# Nanobody variants against a bacterial CDI immunity protein domain-containing protein

The target is a bacterial CDI immunity protein domain-containing protein, or one domain of it: MFPNILDNAIVYFYTQKGDYGSVSYDNGKIEYIYYLAICSYDNKEYYLFHCNDKFEVIADYLFDSIEECKDIASKCKKDIVWVKKSLEQLENY

The starting nanobody, numbered sequentially, is: EVQLVESGGGLVKPGGSLRLSCAASGFTRTPAAMAWFRQAPGKEREFVSAIIRGVITYYADSVKGRFTISRDNAKNSLYLQMNSLRAEDTAVYYCAAGRISLRLGSSESQYDYWGQGTLVTVSS

Co-folded model of the target and the binder:
Amino acid sequence: MFPNILDNAIVYFYTQKGDYGSVSYDNGKIEYIYYLAICSYDNKEYYLFHCNDKFEVIADYLFDSIEECKDIASKCKKDIVWVKKSLEQLENY
Amino acid sequence: EVQLVESGGGLVKPGGSLRLSCAASGFTRTPAAMAWFRQAPGKEREFVSAIIRGVITYYADSVKGRFTISRDNAKNSLYLQMNSLRAEDTAVYYCAAGRISLRLGSSESQYDYWGQGTLVTVSS
């Protein structure tokens, strides 16, 4: 099950596991991106998190809205399907 | 335009303390990552510490337990509290910032913006 919290930010939307690219580091290490998530610390600005297969945030971008996050993601990968976190999952009631 | 300006460097005896500051200006959004790097004479610039999205901190092994990174988002400022200073801490210390963050925040290539540096000298 996709986490409710990533790097202390609340998860509002996430994707199914897929191929969303990779990050290359100066030491030659490569980390693959298996999920995207839209998260926020303050419900005012939203991060587009890029996650590996262990649900670790490996890269991010900051936007002013959830819609902007979705728009930018769609320009980088076609046919993204977003899953909304339910209110029950976020509040446990 | 984006500018990073370091201050607080100086001469200090071994075992002493210094607090470095970095004032950031010109950002339209808070940088996702901010870091300190240092360069001793004749050596490559090396990672000291980073703070990611204001919540996740990283330290080079050589400074863990002695240095503390912090960020004041309201002032758009980065700090490095350096305690128990040693001669090998002598270097020019650079503030760096990036618009994205990476989980392994020690790479120079992650950071888009750099200050001009502040000199820290630890000497008897």
């Amino acid at each position: 099950m996709f986490p409710n919290i990533l790097d202390n930010a609340i998860v509002y939307f996430y994707t199914q596991k897929g191929d969303y690219g990779s990050v290359s580091y100066d030491n030659g290490k490569i980390e693959y991106i298996y999920y995207l998530a839209i998260c926020s610390y303050d419900n005012k600005e939203y991060y587009l998190f890029h996650c590996n297969d262990k649900f670790e945030v490996i890269a991010d971008y900051l936007f002013d809205s959830i819609e902007e996050c979705k728009d930018i993601a769609s320009k980088c990968k076609k046919d993204i399907v977003w899953v909304k976190k339910s209110l029950e999952q976020l509040e446990n009631y | 335009e984006v500018q990073l300006v370091e201050s607080g460097g100086g001469l200090v005896k071994p075992g002493g303390s210094l607090r470095l500051s970095c004032a950031a200006s010109g950002f339209t959004r808070t940088p996702a990552a901010m870091a300190w790097f240092r360069q001793a004479p004749g050596k490559e610039r090396e990672f000291v510490s980073a703070i990611i999205r204001g919540v996740i901190t990283y330290y080079a092994d050589s400074v863990k337990g002695r240095f503390t990174i912090s960020r004041d988002n309201a002032k758009n400022s980065l700090y490095l509290q350096m305690n128990s200073l040693r001669a090998e801490d002598t270097a020019v210390y650079y503030c760096a910032a990036g618009r994205i963050s990476l989980r392994l925040g020690s790479s120079e290539s992650q950071y888009d913006y750099w200050g001009q540096g502040t000199l820290v000298t630890v000497s008897s």

All structures and binding changes are computed predictions, unconfirmed by measurement.

## Step 1: R to G at position 53, I to E at 100, L to I at 102

Binder R53 forms salt bridges with target D7 and D60, hydrogen-bonds to Y41 and lies against Y47 and F49. Binder I100 touches target Y61, and L102 touches V23, Y25 and A59. The variant ranks worse than the start, which remains the incumbent. It cannot be placed reliably, plausibly because glycine offers neither charge nor packing surface.

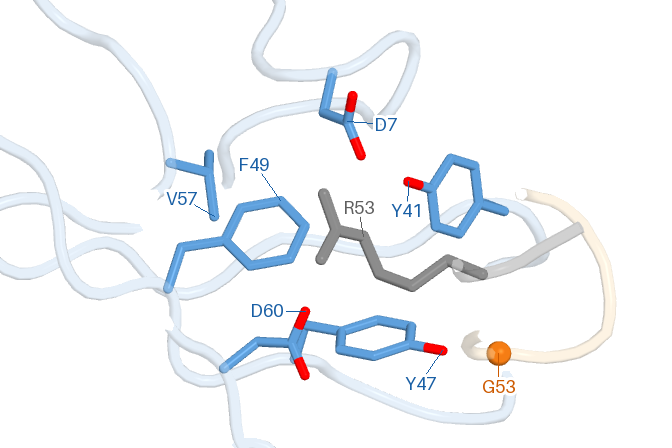
R to G at position 53 (old side chain gray, new orange) with target D7, Y41, Y47, F49 and D60 (blue). The close-ups each come from a single predicted structure, whose polar contacts are dashed; the text counts only contacts that most of the models share.

## Step 2: G to S at position 98, R to Q at 99

Neither CDR3 residue contacts the target steadily. The pair is predicted to be beneficial and is kept. Q99 grazes target D60, binder R29 and L104 gain contacts with target F63 and E31, respectively, and binder R103 no longer sits near the like-charged target K29. The benefit may therefore come indirectly, through loop shape.

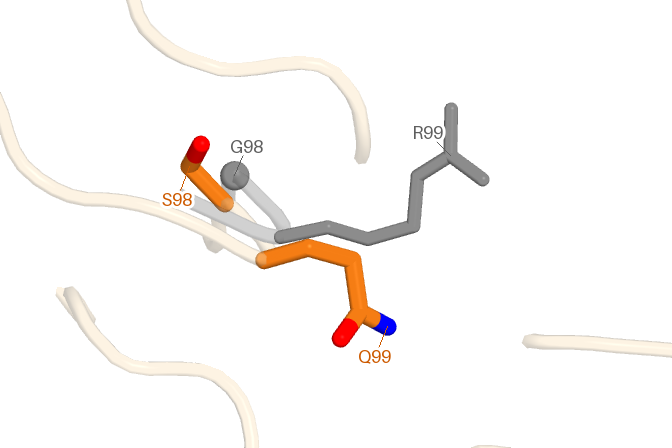
G to S at position 98 and R to Q at 99.

## Step 3: T to K at position 30, Q to R at 99

T30 in CDR1 brushes target E45 and L62, as Q99 does D60. The variant scores below the incumbent. K30 forms a salt bridge with E45 and rests on L62, while R99 has no steady partner. These contacts do not explain the decline.

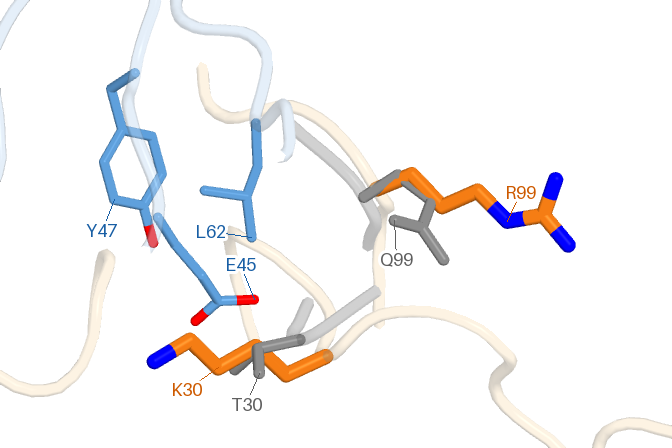
T to K at position 30 and Q to R at 99, with target E45, Y47 and L62.

## Step 4: Y to K at position 58, Q to R at 99

Y58 in CDR2 has no lasting contact, and Q99 only grazes target D60. The pair ranks far worse. No dependable pose emerges, and the cause is unclear.

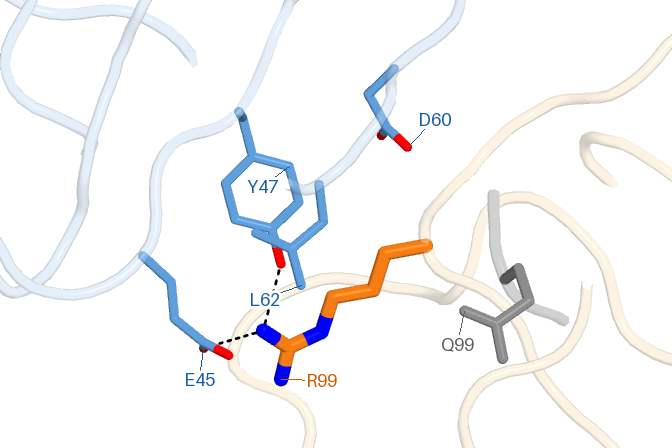
Q to R at position 99, with target E45, Y47, D60 and L62.

## Step 5: R to F at position 53, L to F at 104, S to N at 109

R53 pairs with target D7 and D60, L104 touches Y25 and E31, and S109 hydrogen-bonds to D26. The edits are predicted to be strongly deleterious. Placement is uncertain, but phenylalanine's inability to pair with the aspartates probably contributes.

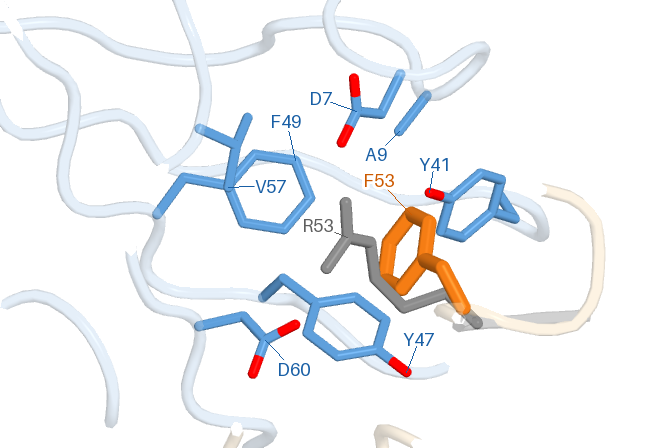
R to F at position 53, overlaid on the earlier pose, with target D7, Y41 and D60.

## Step 6: Q to G at position 110

Q110 in CDR3 has no steady target partner. The edit ranks worse and leaves the pose unresolved. Glycine may make the loop too flexible.

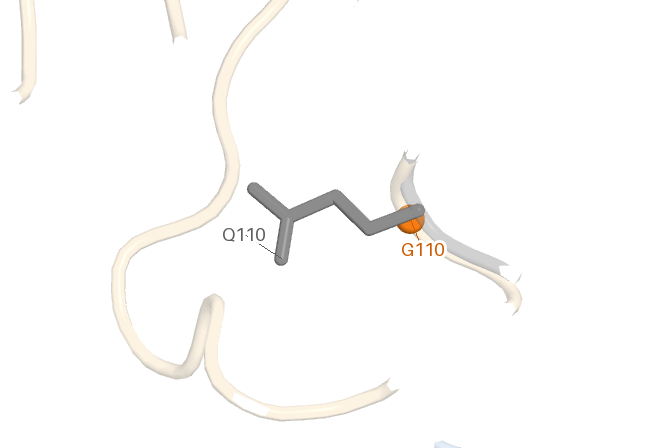
Q to G at position 110.

## Step 7: R to W at position 29, S to R at 101

R29 pairs with target D64, bonds to the L62 backbone and touches F63, while S101 hydrogen-bonds to D60. The variant scores far below the incumbent. Its geometry is uncertain, but tryptophan forfeits a charge pair and arginine may crowd the serine's site.

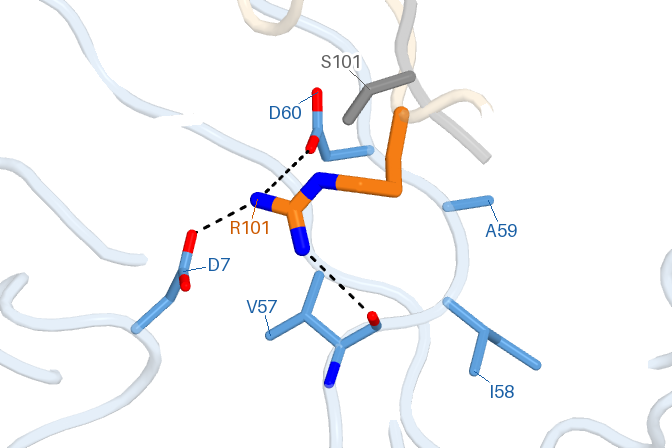
S to R at position 101, with target D7, A59 and D60.

## Step 8: T to K at position 30, Y to K at 58, Q to R at 99

T30 lightly touches target E45 and L62, Q99 grazes D60, and Y58 lacks a steady partner. The combination ranks better and becomes the incumbent. K30 pairs with E45 and lies against L62, which binder R29 stops packing against. K58 makes no steady contact, and R99 skims D60. The contacts do not explain why these edits help together when their subsets in steps 3 and 4 rank worse.

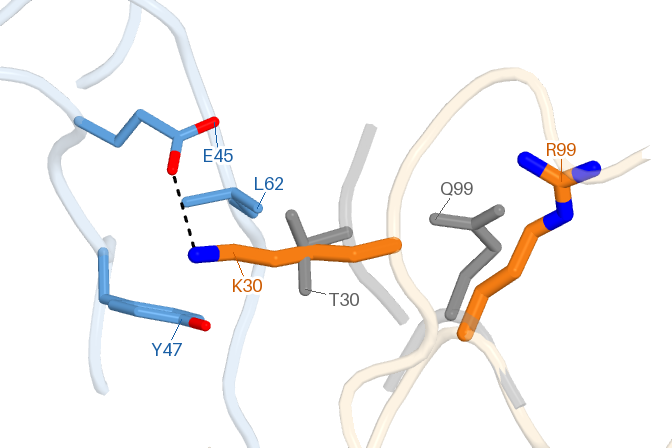
T to K at position 30 and Q to R at 99, with target E45, Y47 and L62.

## Step 9: K to R at position 30, I to Q at 100, S to D at 106

K30 engages target E45 and L62, I100 touches D60 and Y61, and S106 has no stable contact. The variant scores above the incumbent and replaces it. R30 keeps only E45, Q100 keeps only Y61, D106 stays unpartnered, and binder R29 regains its packing against L62. A more polar CDR3 may help, though no edit is isolated.

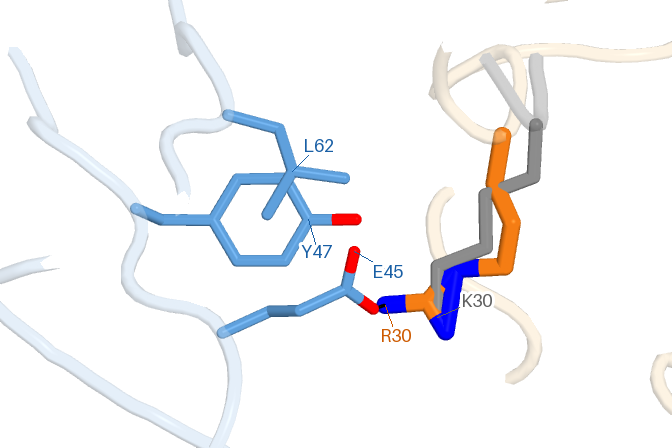
K to R at position 30, with target E45, Y47 and L62.

## Step 10: Q to G at position 110

Q110 still makes no steady target contact. Here the edit is predicted to be strongly deleterious. The pose is again unresolved, consistent with glutamine supporting the shape of CDR3.

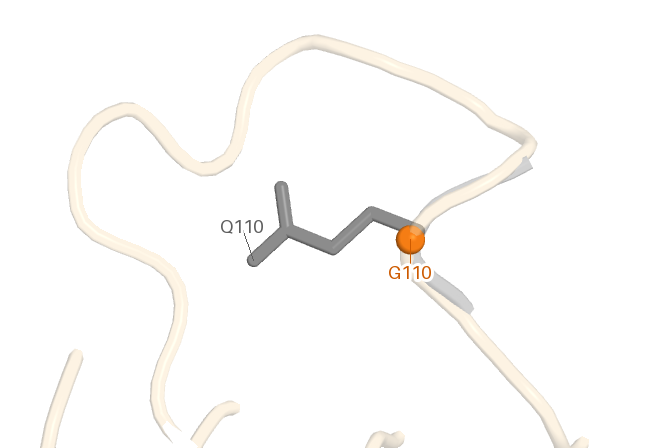
Q to G at position 110, overlaid on the earlier pose.

## Step 11: R to K at position 30

R30 forms a salt bridge with target E45. Lysine ranks better and is carried forward. It keeps the bridge and adds packing against L62, suggesting that its slimmer side chain fits this spot better.

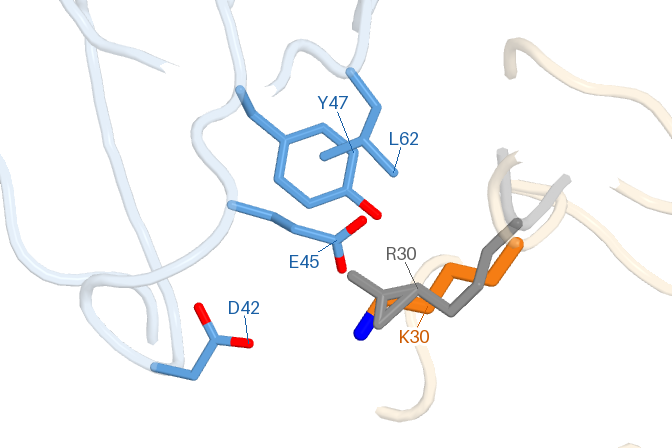
R to K at position 30, with target D42, E45, Y47 and L62.

## Step 12: R to F at position 53, V to L at 55, L to Q at 104

R53 bridges target D7 and D60, V55 touches Y41, and L104 contacts Y25 and E31. The variant ranks far worse and has no reliable placement. Lost charge pairing and reduced nonpolar packing are plausible causes.

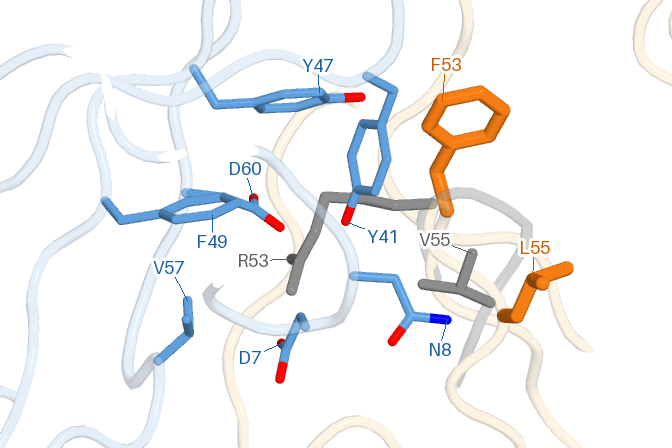
R to F at position 53 and V to L at 55, overlaid on the earlier pose, with target D7, Y41 and D60.

## Step 13: T to G at position 57, Q to R at 100, D to S at 106

Of these residues, only Q100 steadily touches the target, at Y61. The set scores far below the incumbent. The complex is poorly defined; glycine may loosen CDR2, or added positive charge may disturb CDR3.

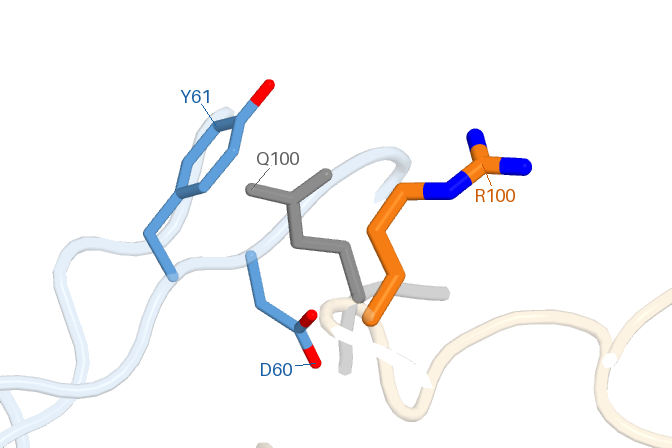
Q to R at position 100, with target D60 and Y61.

## Step 14: R to H at position 29, S to L at 101, L to I at 104

R29 now pairs with target D64 and E68, S101 bonds to D60, and L104 meets Y25 and E31. The edits are predicted to be strongly deleterious. No pose is trustworthy, perhaps because histidine is mostly uncharged and leucine lacks serine's hydroxyl.

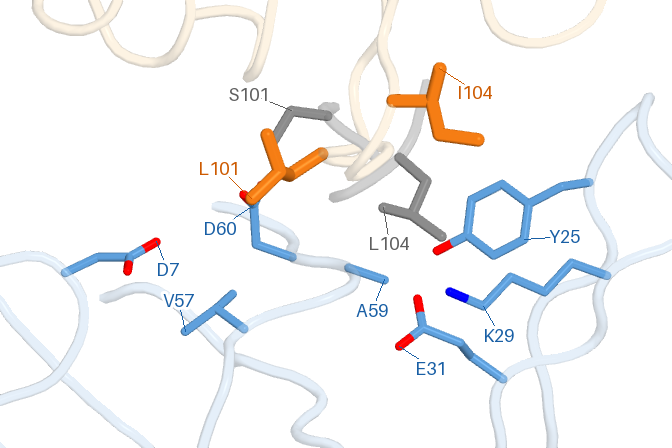
S to L at position 101 and L to I at 104, with target Y25, E31 and D60.

## Step 15: V to D at position 55, I to H at 56, R to F at 103

V55 touches target Y41, and I56 touches D7. R103 pairs with target E31 and E56 and bonds backbone to backbone with I58. The variant ranks far worse. It docks differently: D55 has no steady contact, H56 meets target Y25, and F103 lies against V23, I33, H50, A59 and Y61. Losing the salt bridges may release the original orientation.

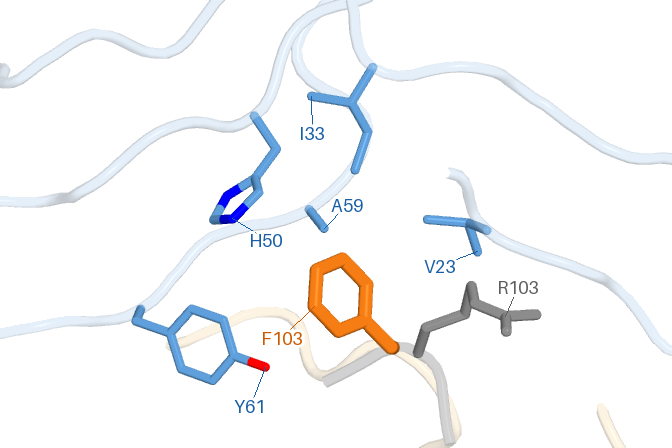
R to F at position 103, the old binder overlaid on the new pose, with target V23, I33, H50, A59 and Y61.

## Step 16: A to Q at position 32, I to Y at 56, L to Q at 102

A32 skims target D60, I56 touches D7, and L102 covers V23, Y25 and A59. The variant scores far below the incumbent and cannot be positioned with confidence. Glutamine probably suits the nonpolar patch poorly, and the larger residues at 32 and 56 may crowd the interface.

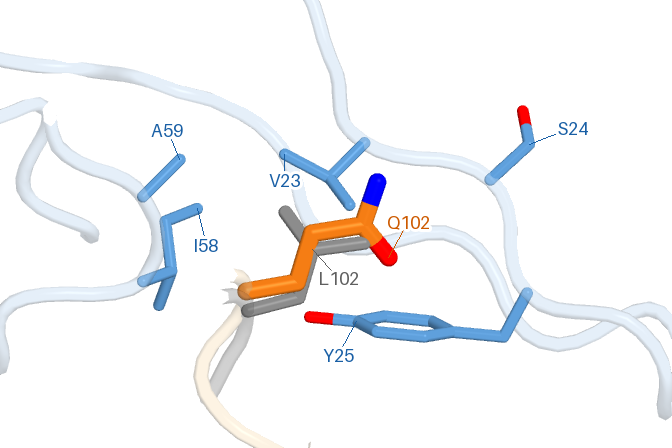
L to Q at position 102, with target V23, Y25 and A59.

## Step 17: R to S at position 53, L to V at 104, S to R at 107

R53 pairs with target D7 and D60, L104 contacts Y25 and E31, and S107 hydrogen-bonds to D26. The combination is predicted to be strongly deleterious. Its contacts are uncertain, but S53 and V104 may be too short to reach their partners.

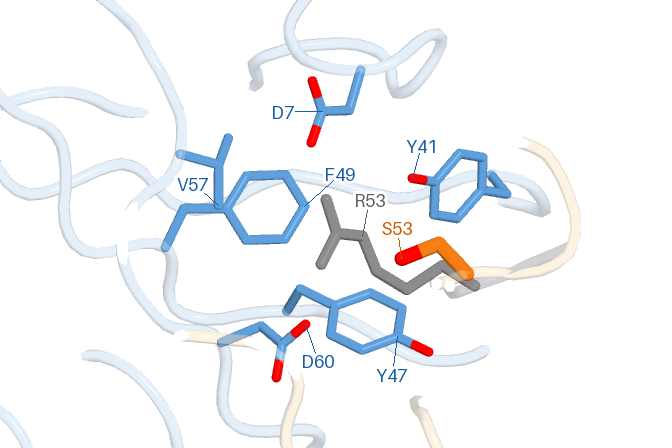
R to S at position 53, overlaid on the earlier pose, with target D7, Y41 and D60.

## Step 18: R to I at position 29, R to K at 53, L to I at 102

R29 bridges target D64 and E68, R53 bridges D7 and D60, and L102 covers the patch around V23. The variant ranks far worse, without a dependable pose. Position 29 loses its charge, and even the two conservative edits may fit poorly.

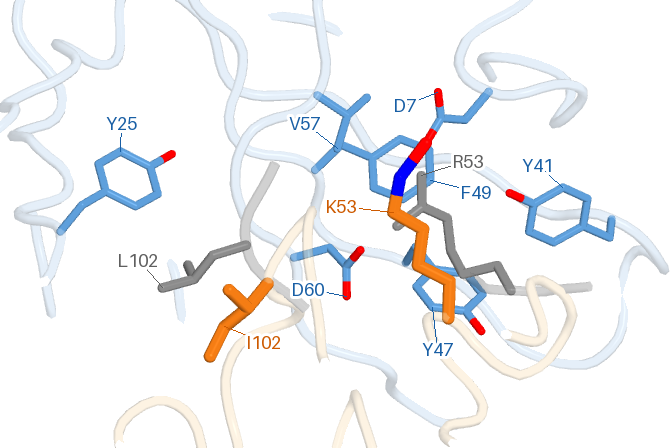
R to K at position 53 and L to I at 102, with target D7, Y25, Y41 and D60.

## Final design and target preferences

The incumbent from step 11 is the best design and ranks far better than the start: EVQLVESGGGLVKPGGSLRLSCAASGFTRKPAAMAWFRQAPGKEREFVSAIIRGVITKYADSVKGRFTISRDNAKNSLYLQMNSLRAEDTAVYYCAASRQSLRLGDSESQYDYWGQGTLVTVSS

It carries T to K at position 30, Y to K at 58, G to S at 98, I to Q at 100 and S to D at 106.

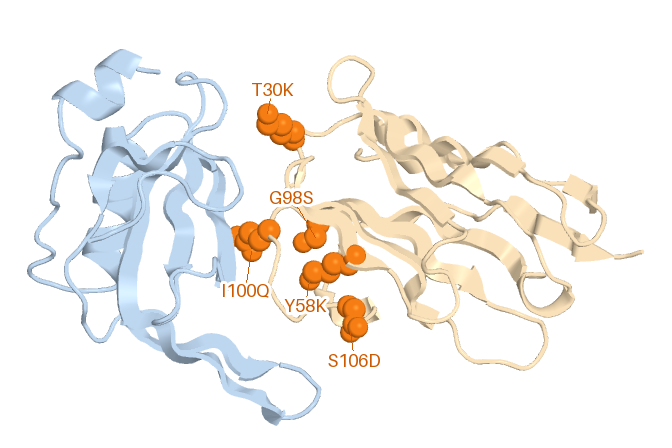
The final complex, with the target pale blue, the binder pale orange and side chains that differ from the start as orange spheres.

The predictions favor basic binder residues facing the target's acidic groups: R29 at D64 and E68, K30 at E45, R53 at D7 and D60, and R103 at E31 and E56. At position 30, lysine is preferred to arginine. They also favor aliphatic side chains, with V55 on target Y41, I56 on D7, and L102 and L104 around Y25. Small hydroxyl-bearing residues supply hydrogen bonds, S101 to target D60 and both S107 and S109 to D26.

The predictions disfavor glycine at position 110 and every tested variant that replaces R29, R53, S101, L102, R103 or L104. Those six residues change only alongside others, so their individual importance remains an inference.